Reading the interface between a minibinder and a peptidase

The target is a Peptidase M15C domain-containing protein from Pseudomonadota.

Target sequence: MDRFPETRGPQWPRQAEVPAFFGTHCSVPLKRLELPFRMKIAWDLDKEITGFMIHEKAHDSAARVFGKVWKHYGRAGIQEIGVDLFGGCYSCRKMKGGTGWSMHSWAIAIDFDPARNQLKWGRQKARLAKPDAAKFWEFWEEEGWLSLGRARDYDWMHVQAARL

Starting minibinder sequence: MLTPEETRNTPVFKKLIKLAQEAHVKQQVGESPEEVEEKIREELSKLSKEEKKAVDNALDKMLEDESFPFLRPPLILIAMLLEEQ

Computed backbone of the complex, before any changes:
Amino acid sequence: MDRFPETRGPQWPRQAEVPAFFGTHCSVPLKRLELPFRMKIAWDLDKEITGFMIHEKAHDSAARVFGKVWKHYGRAGIQEIGVDLFGGCYSCRKMKGGTGWSMHSWAIAIDFDPARNQLKWGRQKARLAKPDAAKFWEFWEEEGWLSLGRARDYDWMHVQAARL
Amino acid sequence: MLTPEETRNTPVFKKLIKLAQEAHVKQQVGESPEEVEEKIREELSKLSKEEKKAVDNALDKMLEDESFPFLRPPLILIAMLLEEQ
Repeated sequence: MDRFPETRGPQWPRQAEVPAFFGTHCSVPLKRLELPFRMKIAWDLDKEITGFMIHEKAHDSAARVFGKVWKHYGRAGIQEIGVDLFGGCYSCRKMKGGTGWSMHSWAIAIDFDPARNQLKWGRQKARLAKPDAAKFWEFWEEEGWLSLGRARDYDWMHVQAARL
Repeated sequence: MLTPEETRNTPVFKKLIKLAQEAHVKQQVGESPEEVEEKIREELSKLSKEEKKAVDNALDKMLEDESFPFLRPPLILIAMLLEEQ
């Protein structure tokens, strides 16, 4: 299913305008998002979380999406598509020797199930590219978030409150 | 100087990764990672210039190698704290 990145719903800034809208990277106002279902830490499956820190301006939007995901998929469904595997949201550090800052530096990006949706994997390999995850992406896109996988066919783990 | 693969398998490198993973979890859930980050700085401060270079080379190699999908934030944290040295 091909889908252009532009969607209807709340309009998040373009990536270049993120600092003007969300503030200075690594110095942003955070709010704890309480999850409607437990997630496991993708890099330590013995640990579970009931919430995570996200930019306060993106908080309510993400909370609504997680609620819709829970209602639509239930426990078995979220486990089947892997969206109970938390890959991170707030990551505040410069890239070593790099330029630019990831959207995670503003806590407006969320990663799901990195092991089955690795950075350069396209739709033929990424678990979240399968049809049973289409509603998951639609819920985010209804709130204006960008699915990098749906927009660019890579980094299928990643959703963000910023347009390319 | 140890190769990136040899460095990756040293006890000190494994400890750095474990500490960085712990700091990353704390940051995600709203706990301060500072105490754990300070432990990372302490471990890095014990390394010789040659050992620091070996760690830096191993971090670079692992960040280039997509077979470590869970480790990118921990690896970046160690690299940034190493650069402070």

Every structure and outcome here is a computed prediction, and none has been measured in the lab.

The starting binder is the first template, the design that a variant is built from and compared with. Its V29, on helix 2, touches target I49 and hydrogen-bonds through its backbone to target R32, while its loop residue E66 forms a salt bridge with target K120. What does V29->L + E66->G do to target engagement? It is predicted to strengthen it, and this design becomes the template. L29 keeps the I49 contact, and G66 only grazes target Q118 and L119. Binder E64 gains a backbone hydrogen bond to K120, and binder F68 settles against target A42 and P114. Glycine may let the loop sit better, but neither mutation can be credited alone.

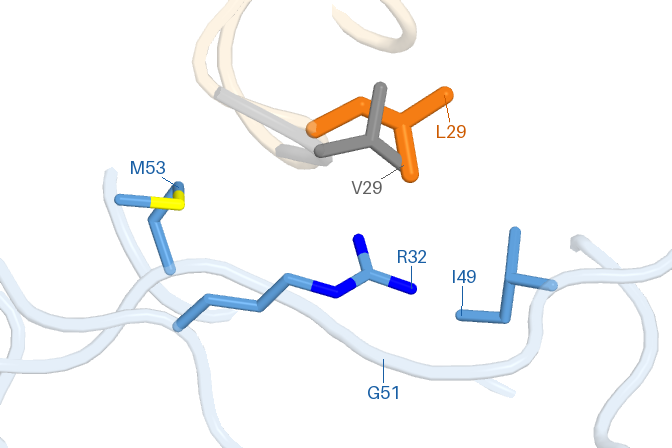
V29->L, with the old side chain gray, the new one orange, and target R32, I49, G51 and M53 blue. Each close-up shows one of several predicted models, with close polar atoms joined by dashes; the text counts only contacts that most of the models share.

Binder Q28, on helix 2, rests against target F86 and G88 and hydrogen-bonds to the target backbone at M53, C89 and Y90. Would Q28->S be expected to raise or lower binding? Lower it, and by a lot. Serine keeps those bonding partners but loses G88, and binder F68 leaves target A42, P114 and A115. In this template, the shorter side chain may shift how the whole binder sits.

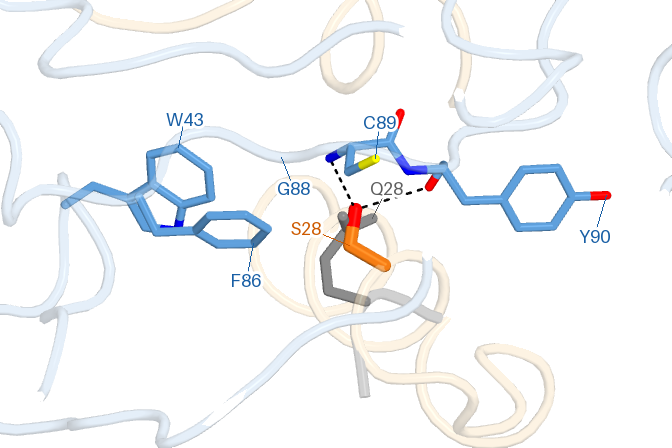
Q28->S beside target W43, F86, G88, C89 and Y90.

Next door to Q28, binder Q27 leans on target Y90. How does Q27->E + Q28->S rate as a change to binding? Very harmful, by prediction. E27 adds a salt bridge to target R93 and hydrogen bonds to target S91 and C92, but the G88 contact and the same F68 contacts disappear again. The new polar links apparently cannot rescue serine in this setting.

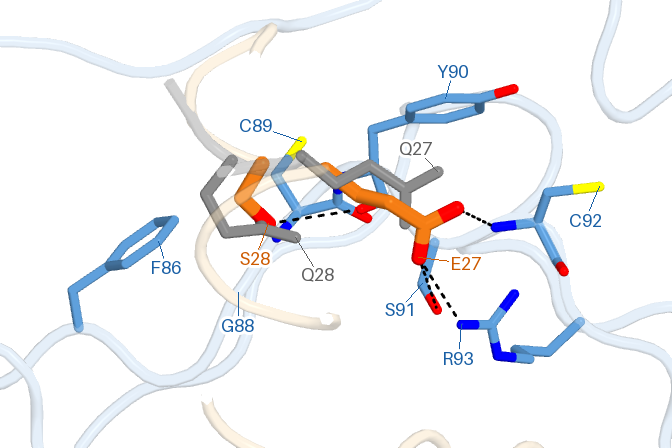
Q27->E + Q28->S with target F86, Y90, S91, C92 and R93.

Binder D65, on helix 4, only brushes target K120. Would D65->N be a gain or a loss for binding? A predicted loss. N65 brushes K120 just as lightly, so the contacts do not explain it, though removing a negative charge near a lysine could cost some attraction.

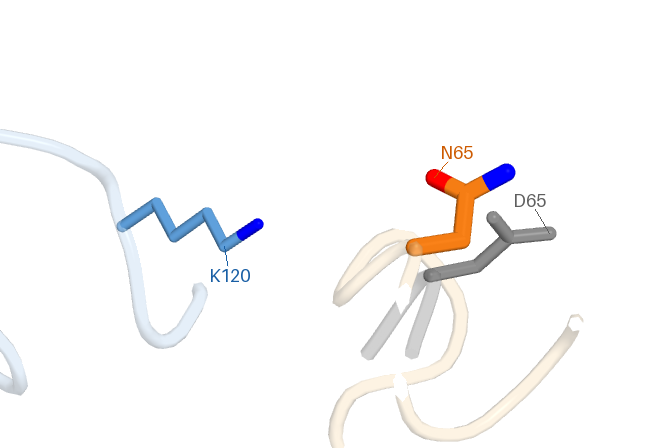
D65->N near target K120.

Binder H24 lies against target W43, one helical turn from Q28 and its bonds to the target backbone. Does H24->F + Q28->K retain less affinity than the template? Yes, it is predicted to retain far less. No reliable bound structure emerges, so there are no new contacts to read. A long, charged lysine may fit poorly at position 28, but the phenylalanine could also be responsible.

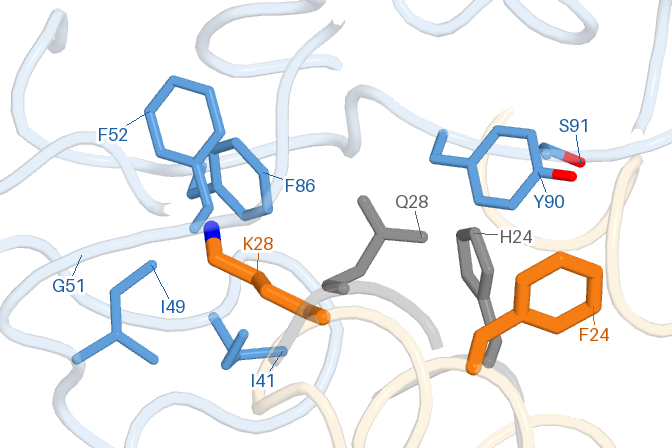
H24->F + Q28->K laid onto the template's pose, with target I49, F52, F86 and Y90.

The binder's loop residue F68 covers target A42, P114, A115 and Q118. Does F68->M improve binding? No, modelled binding is much worse. Methionine finds no lasting contact, and binder L71 loses target W43 and P114 as binder P69 and F70 pick up contacts. A flat, rigid ring may organize this loop in a way that a flexible chain cannot.

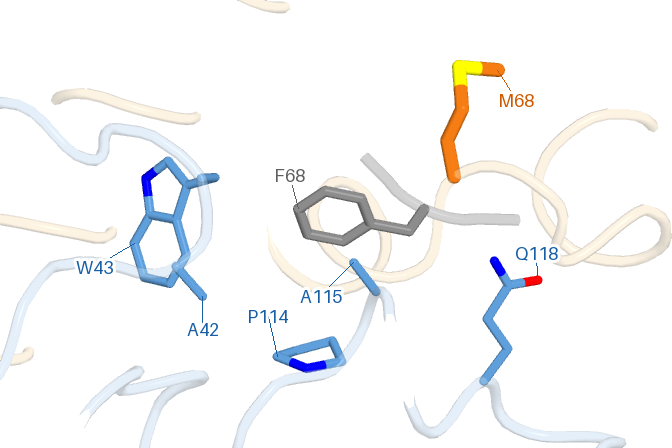
F68->M with target A42, W43, P114, A115 and Q118.

Binder E64, on helix 4, bonds through its backbone to target K120, just ahead of the loop where F68 meets the target. What follows for engagement from E64->W + F68->M? It is predicted to weaken sharply. W64 hardly reaches K120, M68 again has no stable partner, and binder L71 again lets go. Since F68->M does great damage alone, the tryptophan's share is unclear.

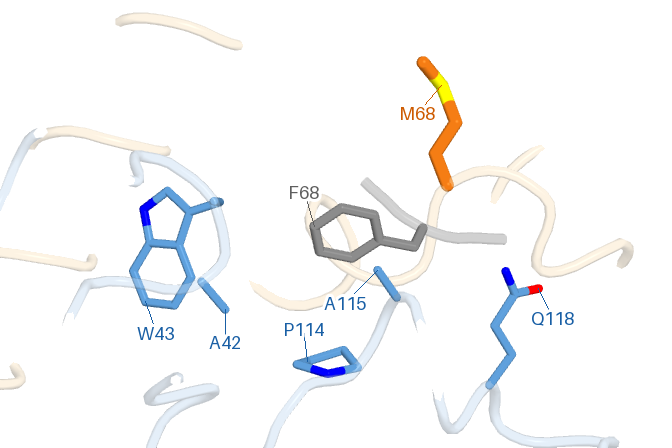
F68->M in the E64->W + F68->M design, with target A42, W43, P114 and Q118.

On helix 2, binder Q21 touches target W43, while Q28 sits against target F86 and G88. Should Q21->H + Q28->R raise or lower binding? It is expected to lower it greatly. The binder cannot be placed on the target with any certainty. This fits the idea that position 28 dislikes long, positive side chains, although the arginine is not tested alone.

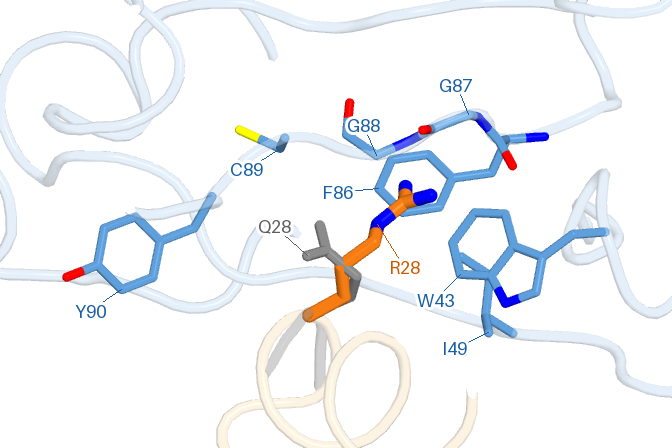
Q28->R laid onto the template's pose, with target W43, I49, F86 and Y90.

Binder Q28 and F68 touch separate target patches, around F86 and P114 respectively. How does Q28->K + F68->V rate? Severely harmful to predicted binding, with no trustworthy bound arrangement. Lysine may crowd one patch while valine is too small for the other, but their effects cannot be separated.

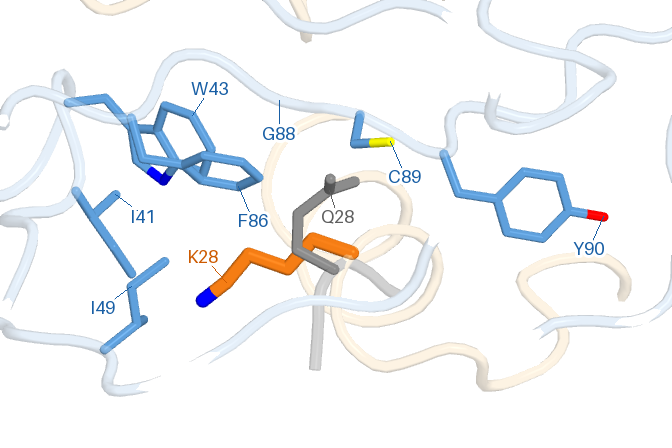
Q28->K with target I41, W43, F86, G88 and Y90.

Binder G66 skims target Q118 and L119, and E64 holds its backbone bond to target K120. Is E64->S + G66->E, which restores the starting glutamate at 66, a gain or a loss? A loss in computed binding. E66 touches K120 without its original salt bridge, S64 makes no consistent contact, and binder F68 leaves target A42, P114 and A115. Losing either glycine's flexibility or the E64 interaction could account for it.

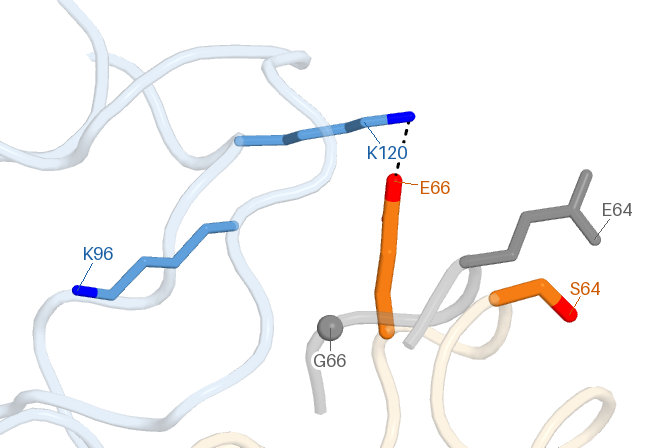
E64->S + G66->E with target K96 and K120.

Binder L63, on helix 4, makes only glancing contact with target K96. Does L63->M retain less affinity than the template? No, it is predicted to retain about the same, and the template stays. Methionine makes the same faint contact, so two similarly sized nonpolar residues seem interchangeable here.

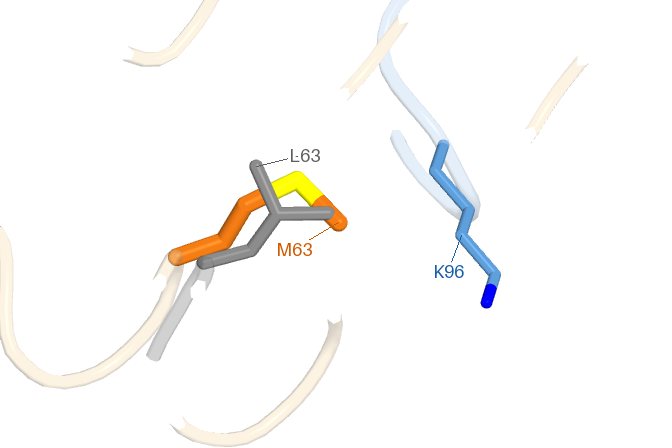
L63->M beside target K96.

The binder's loop residue L71 nestles against target W43 and P114. Does L71->P improve binding? Yes, according to the prediction, and this design becomes the template. Proline keeps both partners and adds target G87, whose backbone also gains a hydrogen bond from binder H24. Binder P69 and F70 reach target A115 and W43 respectively, while F68 gives up target A42, P114 and A115. Proline restricts the backbone and may hold the loop in a shape that suits this surface.

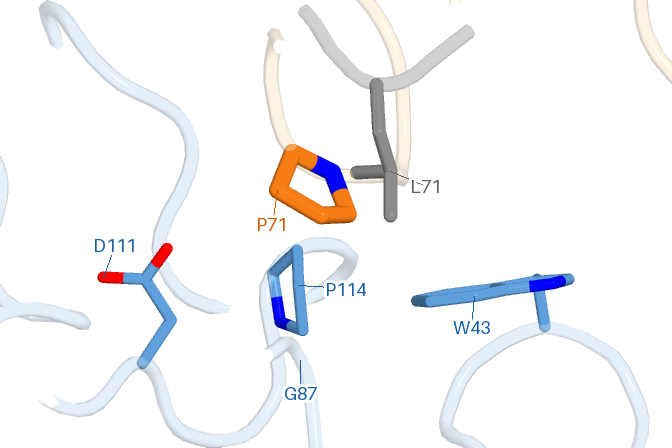
L71->P with target W43, G87, D111 and P114.

Binder I76, on helix 5, lies along target R93. What does I76->D mean for engagement? Essentially no change is predicted, so the template stays. Aspartate forms a salt bridge with R93, touches target M95 and hydrogen-bonds to the backbone of target K96. However, binder E37 loses its own salt bridge to R93, so the design may simply trade one charge pair for another.

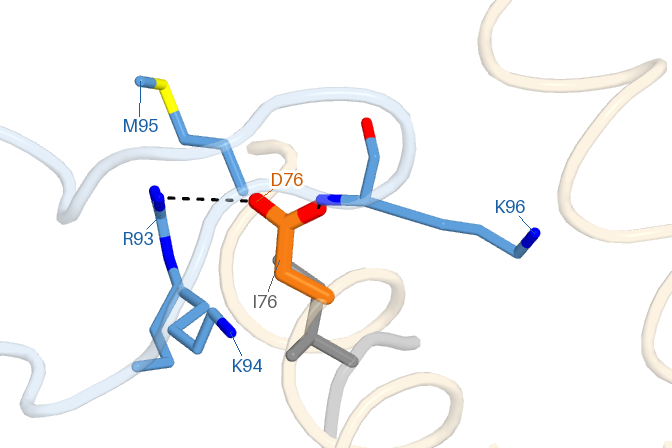
I76->D with target R93, K94, M95 and K96.

In this template, binder F68 meets target Q118 through a backbone hydrogen bond. Would F68->N be expected to raise or lower binding? Lower it, steeply. Asparagine scarcely touches Q118. Even with its earlier packing gone, the aromatic ring seems to matter, perhaps by supporting the loop's shape.

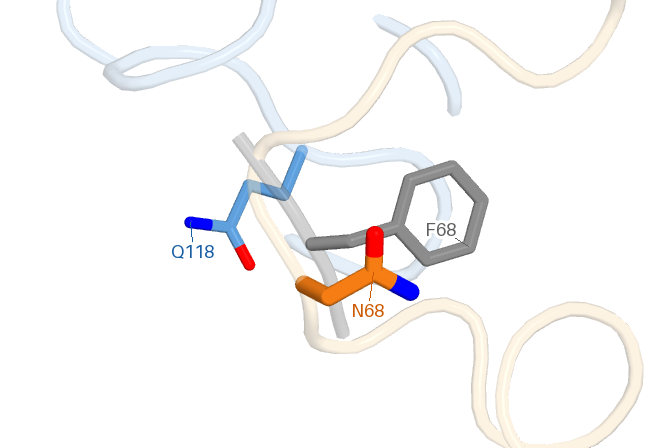
F68->N beside target Q118.

Binder E37, on helix 3, pairs with target R93, and E64 still bonds through its backbone to target K120. How does E37->R + E64->W rate? Very harmful to modelled binding. W64 keeps the backbone bond and reaches target K96, but R37 has no dependable contact. Binder D56 loses its salt bridge to K96, and binder R72 ends up near the similarly charged R93. Removing two acids and adding a base probably suits this positive surface poorly, though neither mutation is isolated.

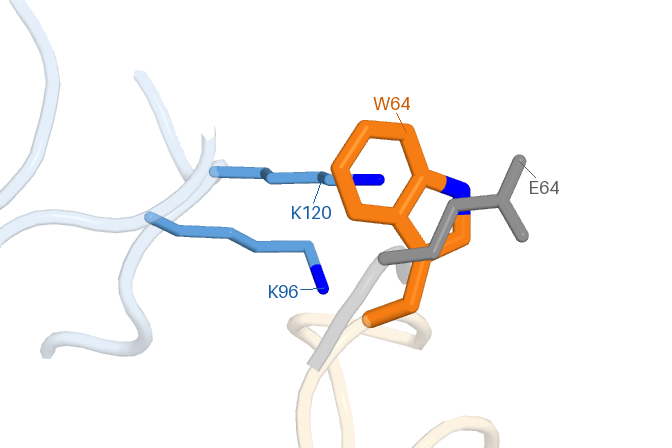
E64->W with target K96 and K120.

Binder Q28 still sits against target F86 and G88, and I76 against target R93. Would Q28->S + I76->D be a gain or a loss for binding? A predicted gain, and both mutations are kept. S28 hydrogen-bonds to the target backbone at M53, C89 and Y90. Binder H24 now reaches target G88 and S91, and binder Q27 also meets S91. D76 touches target R93 and M95 and bonds to the backbone of target K96, without a salt bridge.

Since I76->D alone is neutral on this template, serine appears to help here, despite its earlier cost. Perhaps H24 makes up for the G88 contact that serine gives up. Whether this depends on P71, D76 or both is unresolved.

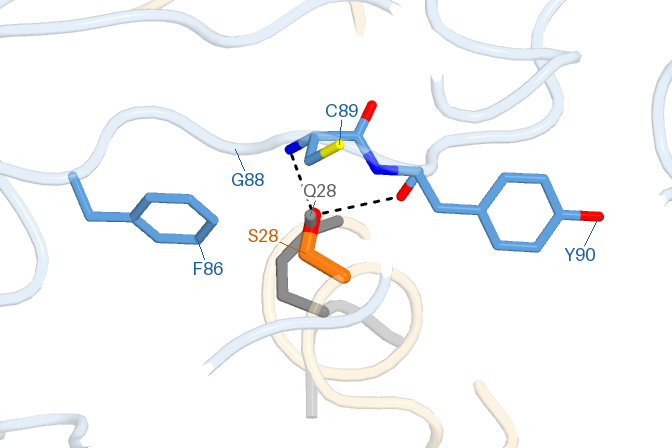
Q28->S with target F86, G88, C89 and Y90.

That design is the best overall. It carries Q28->S + V29->L + E66->G + L71->P + I76->D and is predicted to bind far better than the start, with a confidently modelled interface.

Final sequence: MLTPEETRNTPVFKKLIKLAQEAHVKQSLGESPEEVEEKIREELSKLSKEEKKAVDNALDKMLEDGSFPFPRPPLDLIAMLLEEQ

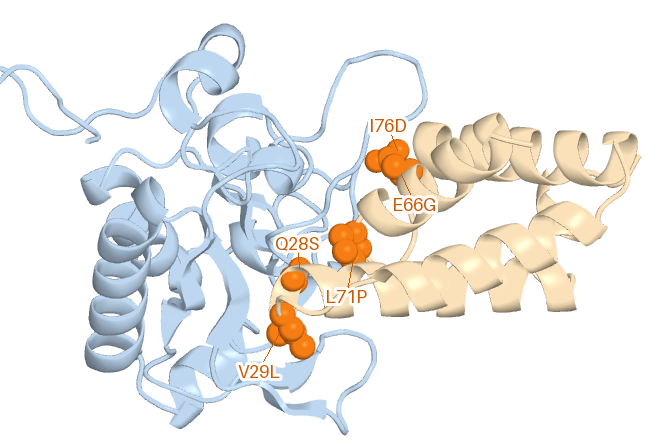
The whole final complex, with the target pale blue, the binder pale orange and side chains that differ from the start as orange spheres.

The predictions favor a binder that holds this target in three places. On helix 2, Q21, H24 and V25 gather around target W43, nonpolar L29 meets target I49 and F52, and position 28 bonds to the target backbone. That position favors an uncharged polar residue: glutamine, or serine when P71 and D76 accompany it. Every design with lysine or arginine there fares much worse, though each carries a second mutation.

In the binder's loop, the favored combination is flexible glycine at 66, aromatic phenylalanine at 68 and rigid proline at 71, facing target W43, P114 and Q118 through K120. Methionine and asparagine are both worth avoiding at 68.

Toward the target's positive R93, K96 and K120, the predictions favor keeping the binder acidic. Its D56 and D60 pair with K96, and designs that remove its acids at 37, 64 or 65 all lose ground. Position 63 accepts leucine or methionine. An extra salt bridge is no guarantee, however: glutamate at 27 does not rescue its design, and aspartate at 76 comes out ahead only alongside serine at 28.